# Supplementary Note: Sequential Mutations in a Minibinder Against a Bacterial DUF934 Domain-Containing Protein

The target is a DUF934 domain-containing protein from Bacteria.

Target sequence: MTHTLIRNGNLVADDWTILQLAEGDSPAAVALPAGKTFFPLAVWQARRADILARGEPVGLLLQPDDRVEDIVPDLPRFAAIAVHFPKFADGRGFSTASLLRQRHGYRGELRAVGDVVHDTLFYLKRVGFDAFALRSGKDAEYAAEEGFDAFSERYQAAADQPLPYFRRRSA

Starting binder sequence, the first parent: GIKGYEFTFKVKVSKEDKEKILKLLHKKMKEFIKESKNAKSDHELIDLQNKYLEKLQKHPVLKNFNVLMYPDGDRVVVGILSQ

In silico complex, binder last:
Amino acid sequence: MTHTLIRNGNLVADDWTILQLAEGDSPAAVALPAGKTFFPLAVWQARRADILARGEPVGLLLQPDDRVEDIVPDLPRFAAIAVHFPKFADGRGFSTASLLRQRHGYRGELRAVGDVVHDTLFYLKRVGFDAFALRSGKDAEYAAEEGFDAFSERYQAAADQPLPYFRRRSA
Amino acid sequence: GIKGYEFTFKVKVSKEDKEKILKLLHKKMKEFIKESKNAKSDHELIDLQNKYLEKLQKHPVLKNFNVLMYPDGDRVVVGILSQ
């Protein structure tokens, strides 16, 4: 399937590879590709030292169920993080991006992959994505013409009384 | 913690439909914020958020829309999109 990449608002060629794990593959034994690669979390966890020894830019692929807290100490090692959307409206990927950017200050490339369509680009950009792997060139051309901010009304309810000191406790 | 909420519309809706949607969203987000006080981790908060997204997606007022829900700082954002 052909993907068109938008990065920082520009159509660009994609020089990254996503390492695919088939059902039954052992994360500990899979061949590590050369080059700029997004590694699934299980592969990163099993092969961290080997991946770093490659001397090539390292990316992380996060699935909807992957936990950001599991990779916080390694965030400086990732040149890019790809977040997979099995369905364009999957809220977990948006939450993952928000945690990476706002809670943990990740400053590398944050890429939306999978079911990435024009209709969600506004929200994806807003939550912190800066790279978008769209399924077709027509979607990317339409996004370039219409922009990410097409057609929005914003309503912000008065702040009520959520806990002002509530913070993440699980780490 | 979550202190508030924001609603965005990426689709044109009539004034009447918008009022119905906003009334529903206000009610559900007040409930969400109250329950979110019990979340002890980011994962518990995300699970609760997904539960509320499912409630919104099933609601008759929103049946003709796609709905997004995600955190943004200490607020939760709900987006209303065309199908």

Every structure and every binding outcome below is computed, not measured.

## H43D/L68Y

Two binder positions change together. His43, on helix 2, lies against target Arg67. Leu68, on strand 2, fills a patch made by target Ala89, Phe94 and Tyr123. The candidate puts an acid at the first position and a larger, partly polar aromatic ring at the second.

It is H43D/L68Y whose consequences for binding are reported here: predicted binding worsens markedly, and the parent is kept. The model finds no trustworthy placement for either new side chain, so there are no new contacts to interpret. One possibility is that tyrosine is too bulky or too polar for the leucine site, but the pairing with H43D leaves the cause open.

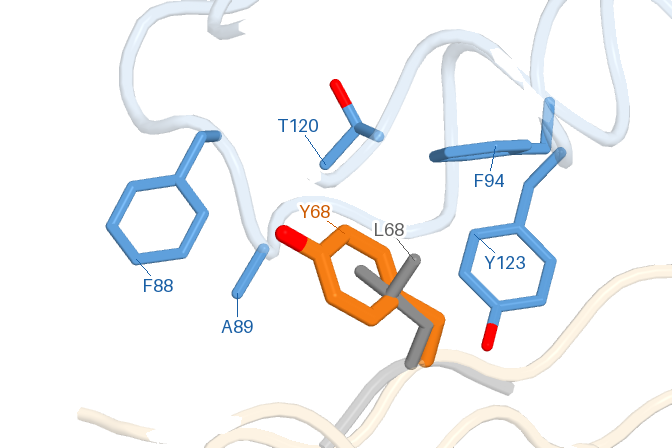
Close-up of L68Y near target Phe88, Ala89, Phe94, Thr120 and Tyr123, with the old side chain in gray, the new one in orange and the target in blue. Throughout, dashed lines are the polar contacts of just the one model drawn; the text goes by what most predictions agree on, which may be fewer bonds.

## L53K

Leu53 sits on binder helix 2, at the margin of the interface, where it only grazes target Ala89. The mutation replaces this greasy side chain with a long, positively charged one.

With the starting design as the baseline, L53K raises predicted affinity for the target, and the mutated design becomes the parent. Lys53 still only grazes Ala89. Elsewhere, a few contacts made by binder Glu6, Pro71 and Asp72 drop out of the model. The listed contacts therefore do not explain the gain.

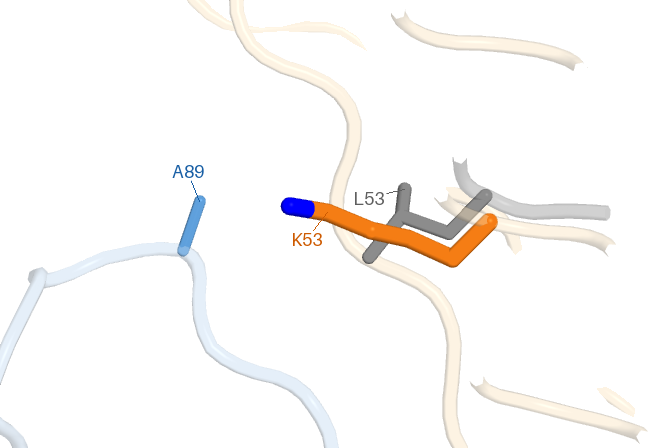
Close-up of L53K beside target Ala89.

## I46V/L81Q

Ile46, on binder helix 2, rests on target Arg92 and Ser95. Leu81, on strand 3, rests on target Asp119 and Tyr123. The candidate trims the first side chain slightly and turns the second into a polar amide.

The I46V/L81Q variant's predicted affinity for the target is far lower than that of the running best, so the parent stands. Val46 keeps Ser95 but loses Arg92, while Gln81 keeps Tyr123 but loses Asp119. Binder Asp72 also loses its salt bridge with target Arg126. A likely reason is the loss of nonpolar surface at both positions, though their shares cannot be separated.

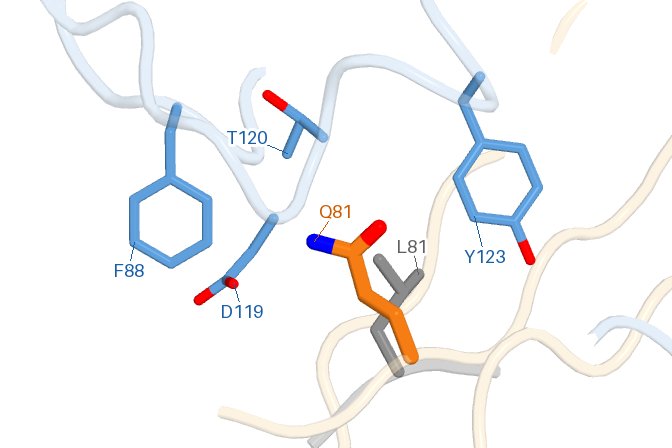
Close-up of L81Q near target Phe88, Asp119, Thr120 and Tyr123.

## D42M/L68V

Asp42, on binder helix 2, touches target Leu99 and forms a salt bridge with target Arg103. Leu68 is again in its patch of Ala89, Phe94 and Tyr123. The candidate swaps the acid for an uncharged, flexible side chain and shortens the leucine to valine.

The D42M/L68V variant is predicted to show weaker binding than the running best, and it is not carried forward. Met42 still touches Leu99, but the salt bridge with Arg103 is gone. Val68 reaches the same three target residues as leucine did. The lost charge pair is the plainest candidate for the cause, although valine's smaller size may contribute.

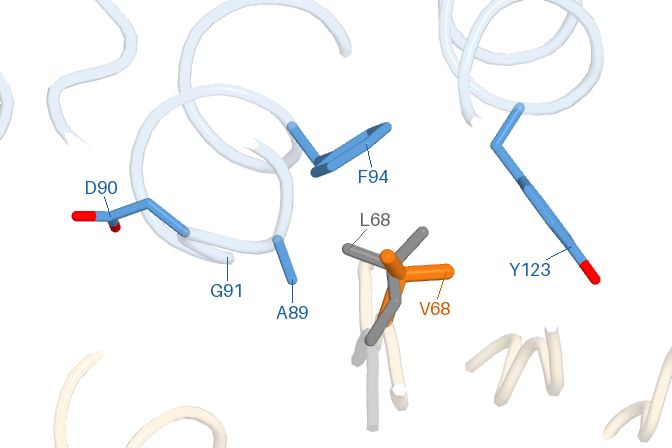
Close-up of L68V near target Ala89, Asp90, Gly91, Phe94 and Tyr123.

## Y70Q/R75Y

Tyr70, on binder strand 2, lies against target Phe94, Tyr123 and Val127. Arg75, on strand 3, only brushes target Gln156. The candidate places a polar amide at the first position and an aromatic ring at the second.

Binding to the target is what is examined for the Y70Q/R75Y variant, and the predicted result is a large loss relative to the running best; the parent is unchanged. Gln70 touches the same three residues and adds a hydrogen bond to the backbone of Tyr123. Tyr75 merely brushes Gln156 and Ala157. The extra hydrogen bond evidently does not rescue the candidate, perhaps because an amide suits these largely nonpolar neighbors less well than an aromatic ring. The change at position 75 could also matter.

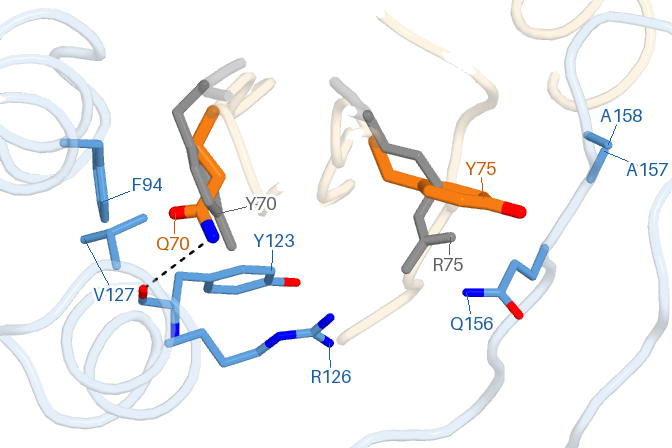
Close-up of Y70Q and R75Y near target Phe94, Tyr123, Arg126, Val127, Gln156, Ala157 and Ala158.

## Y70F/G73Y

Position 70 is revisited alongside Gly73, a loop residue of the binder whose backbone hydrogen-bonds to target Gln102. Here the tyrosine loses only its hydroxyl group, and the glycine gains a large aromatic side chain.

For the Y70F/G73Y variant, predicted binding to the target improves, and this design becomes the parent. Phe70 keeps Phe94, Tyr123 and Val127. Tyr73 keeps the backbone hydrogen bond to Gln102 and now also lies against that residue. A purely nonpolar ring may suit the site at position 70, but the added contact at position 73 could equally be responsible.

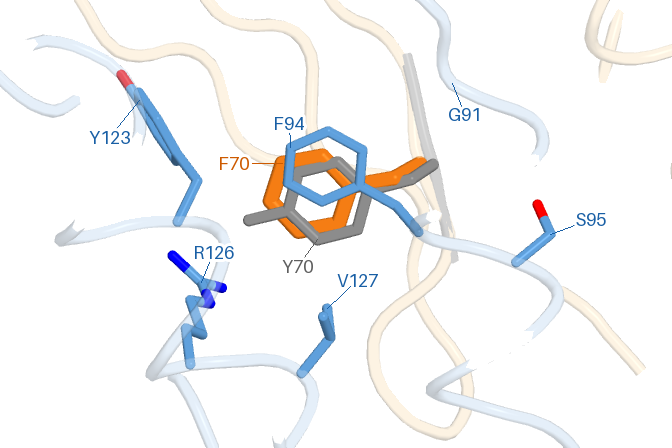
Close-up of Y70F near target Gly91, Phe94, Ser95, Tyr123, Arg126 and Val127.

## Y5M/Y73L

Tyr5 lies on binder strand 1, where its backbone pairs with that of target Ala157 and its side chain covers the same residue. Tyr73 has the Gln102 contacts just described. Both aromatic rings give way to flexible or branched nonpolar side chains.

It is Y5M/Y73L whose consequences for binding are reported here: predicted binding improves, and the candidate becomes the parent. Met5 preserves both the backbone pairing and the contact with Ala157. Leu73 still touches Gln102 but loses the backbone hydrogen bond. Methionine may simply adapt well to the small alanine surface; the two mutations are not tested apart.

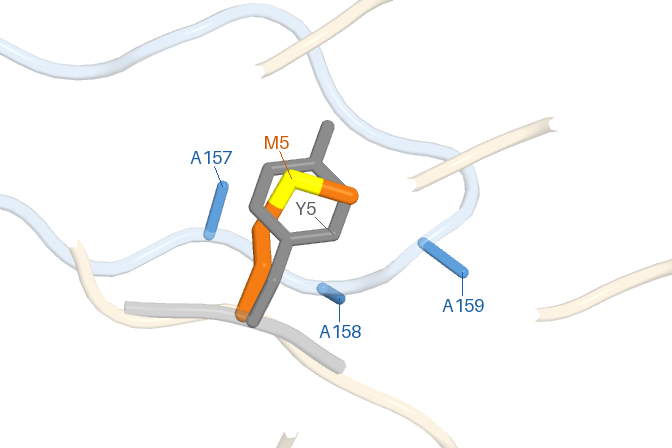
Close-up of Y5M near target Ala157, Ala158 and Ala159.

## K53R

Lys53 grazes target Ala89 from the edge of binder helix 2. The mutation keeps the positive charge but substitutes arginine's broader, flatter end group.

With the running best as the baseline, K53R lowers predicted affinity for the target, so lysine stays in the parent. Arg53 brushes Gly91 as well as Ala89, and binder Gln49 loses its hydrogen bond to the backbone of Gly91. Arginine's bulk may disturb this neighborhood, though the contact changes are too small to be decisive.

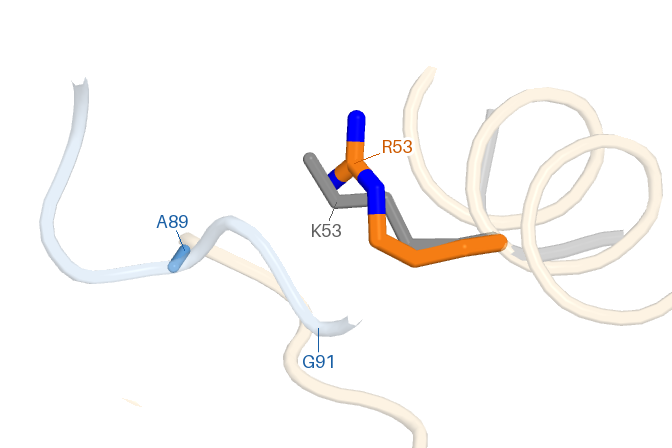
Close-up of K53R near target Ala89 and Gly91.

## P71L/L73G

Pro71, at the end of binder strand 2, only skims target Ser95 and Ser98. Leu73, in the following loop, rests on target Gln102. The candidate removes the proline and returns position 73 to glycine.

The P71L/L73G variant's predicted affinity for the target is higher than that of the running best, and it becomes the parent. Leu71 now rests on Ser95 and makes a backbone hydrogen bond to it, while the backbone of Gly73 hydrogen-bonds to Ser98. Replacing proline, whose backbone has limited hydrogen-bonding ability, probably helps, but the glycine may share the effect.

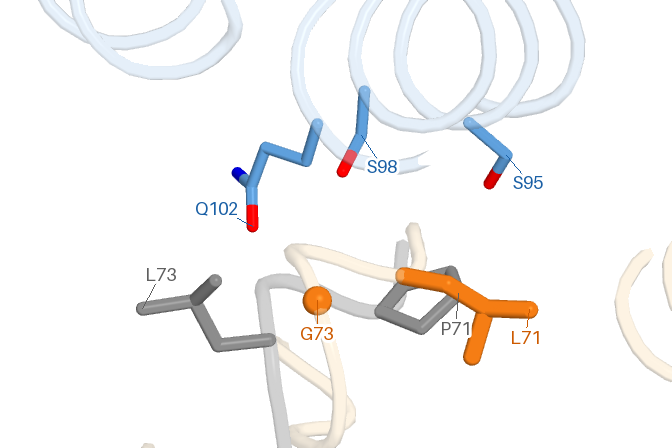
Close-up of P71L and L73G near target Ser95, Ser98 and Gln102.

## I33V/R75E

Ile33, on binder helix 1, rests on target Ala159. Arg75, on strand 3, sits near target Arg126, a pairing of like charges. The candidate trims the isoleucine and reverses the charge at position 75.

The I33V/R75E variant is expected to show binding about on par with the running best, and the parent is retained. Val33 still covers Ala159. Glu75 makes no steady contact with the target, so removing the like charge brings no new salt bridge, which may be why little changes.

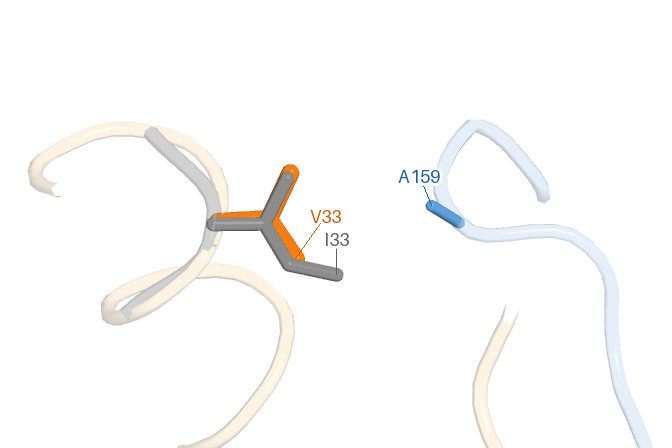
Close-up of I33V beside target Ala159.

## N50D

Asn50, on binder helix 2, lies against target Arg92. The mutation keeps its size nearly constant and adds a negative charge.

Binding to the target is what is examined for the N50D variant, and the predicted result is approximate parity with the running best; the parent stays. Asp50 gains a salt bridge with Arg92 but also sits close to target Asp90, another acid. Attraction and repulsion may largely cancel.

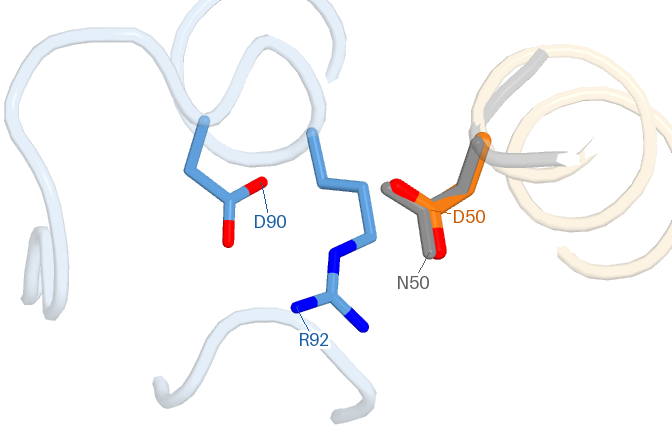
Close-up of N50D near target Asp90 and Arg92.

## F9K/K10I

Phe9, on binder strand 1, pairs through its backbone with target Glu153. Lys10, in the adjoining loop, lies along target Tyr123. The candidate moves the positive charge to position 9 and puts a branched nonpolar residue at position 10.

For the F9K/K10I variant, predicted binding to the target persists roughly unchanged, and the parent is not replaced. Neither new residue holds a steady target contact, and even the pairing with Glu153 disappears. This end of the strand may contribute little.

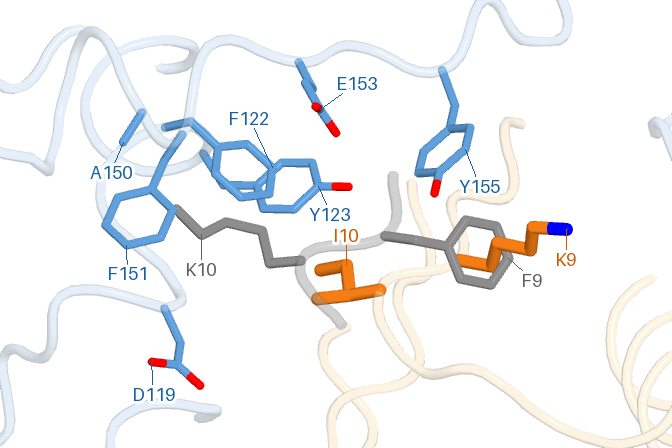
Close-up of F9K and K10I near target Asp119, Phe122, Tyr123, Ala150, Phe151, Glu153 and Tyr155.

## K3V/L71K

Lys3, in the loop before binder strand 1, pairs through its backbone with target Ala159. Leu71 touches Ser95 and hydrogen-bonds to it through its backbone. The candidate exchanges a charged for a nonpolar side chain at one site and does the reverse at the other.

It is K3V/L71K whose consequences for binding are reported here: predicted binding holds at about the same level, and the parent remains. Both backbone hydrogen bonds survive, although Lys71 no longer rests on Ser95. That persistence may explain the tolerance.

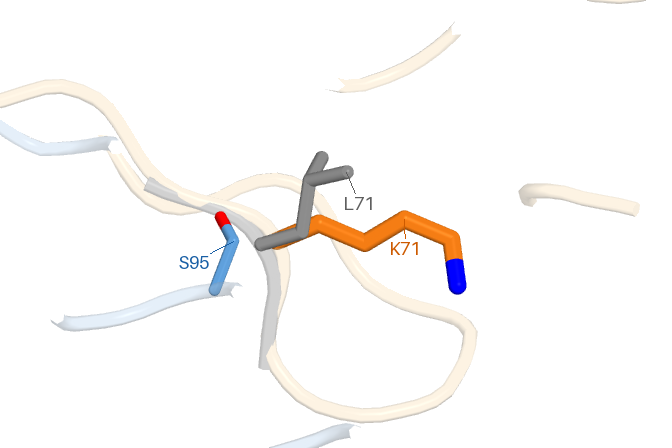
Close-up of L71K beside target Ser95.

## K10H/L71Q

Lys10 again starts against target Tyr123, and Leu71 against Ser95. Histidine brings a ring to the loop; glutamine brings a neutral polar side chain to strand 2.

With the running best as the baseline, K10H/L71Q keeps predicted affinity for the target close to baseline, and the parent stays. His10 hydrogen-bonds to Tyr123 and to the backbone of Phe151, and also touches Ser152. Gln71 retains only the backbone hydrogen bond to Ser95. The new loop contacts may be offset by losses elsewhere, including those of binder Met5 with Ala157 and Phe7 with Tyr155.

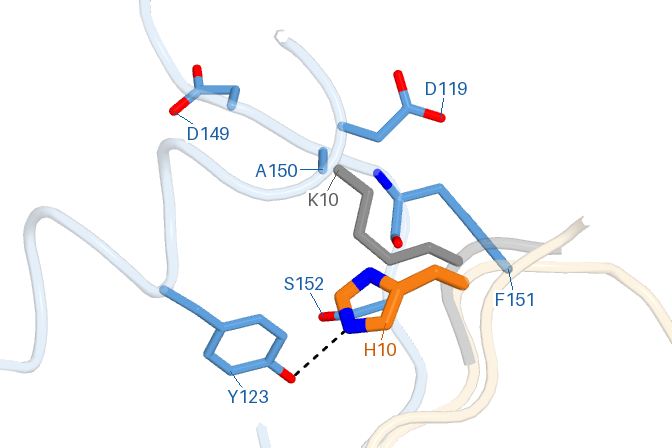
Close-up of K10H near target Asp119, Tyr123, Asp149, Ala150, Phe151 and Ser152.

## D72E

Asp72, on binder strand 2, hydrogen-bonds to target Gln102, forms a salt bridge with target Arg126 and touches target Val127. The mutation keeps the acid but lengthens its side chain.

The D72E variant's predicted affinity for the target is close to that of the running best, which remains the parent. Glu72 keeps the salt bridge with Arg126 but loses Gln102 and Val127. The conserved charge pair is the likely reason the change is tolerated.

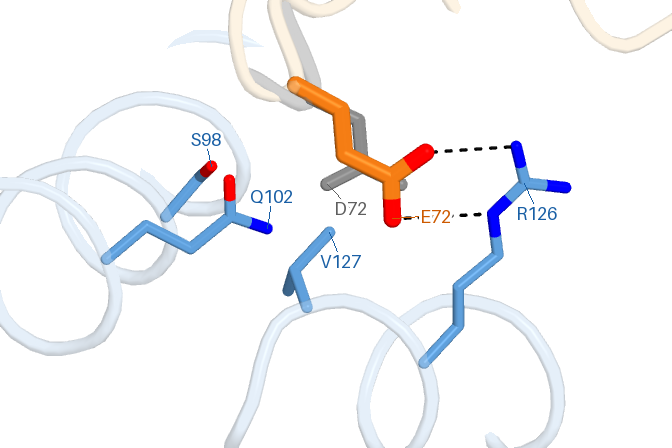
Close-up of D72E near target Ser98, Gln102, Arg126 and Val127.

## Q49L

Gln49, on binder helix 2, hydrogen-bonds to target Ser95 and to the backbone of target Gly91. The mutation substitutes a nonpolar side chain of similar size that cannot form either bond.

The Q49L variant is predicted to show binding roughly on par with the running best, and it is not carried forward. Leu49 makes no steady target contact. The model does not show what compensates for the lost hydrogen bonds, though they seem less important than they look.

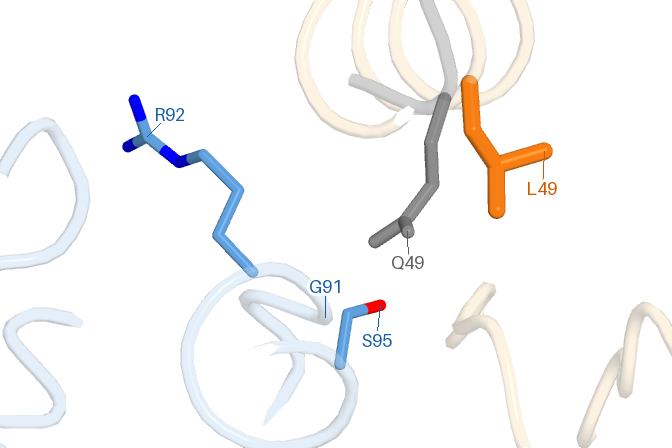
Close-up of Q49L near target Gly91, Arg92 and Ser95.

## Overall best design

The overall best is the P71L/L73G candidate, predicted to bind far better than the starting design. It differs from that design by Y5M, L53K, Y70F and P71L; position 73 is glycine again.

Final binder sequence: GIKGMEFTFKVKVSKEDKEKILKLLHKKMKEFIKESKNAKSDHELIDLQNKYKEKLQKHPVLKNFNVLMFLDGDRVVVGILSQ

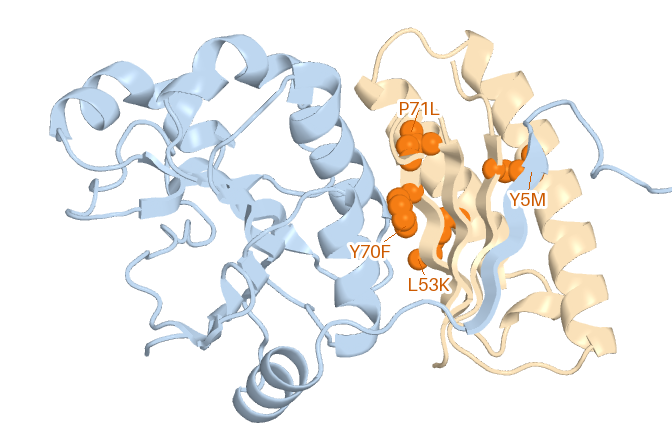
The whole final complex, with the target in pale blue, the binder in pale orange and the side chains that differ from the start as orange spheres.

## What this target wants from a binder

The predictions favor a binder strand that pairs backbone to backbone with the target strand around Glu153, Tyr155 and Ala157. Methionine at position 5 is compatible with that pairing, while the far end, at positions 9 and 10, tolerates change.

Beside it, target Phe94 and Tyr123 call for nonpolar side chains: leucine at position 68 and phenylalanine at 70. Polar replacements at 70 and 81 appear only in candidates predicted to be much weaker, each with a second mutation, so caution is sensible but blame is unproven. Isoleucine at position 46 deserves the same provisional care.

Target Arg126 and Arg103 suit acids. Aspartate or glutamate serves at position 72, and aspartate at 42 is worth keeping, although its replacement was tested only alongside L68V. Adding an acid near Arg92 brings no clear predicted benefit, with Asp90 close by.

At position 53, lysine is favored over both leucine and arginine, for reasons the contacts leave unclear. Position 71 accepts leucine, lysine or glutamine, all of which keep the backbone hydrogen bond to Ser95; proline looks less suitable. Position 73 shows no clear preference, because each of its changes came with another.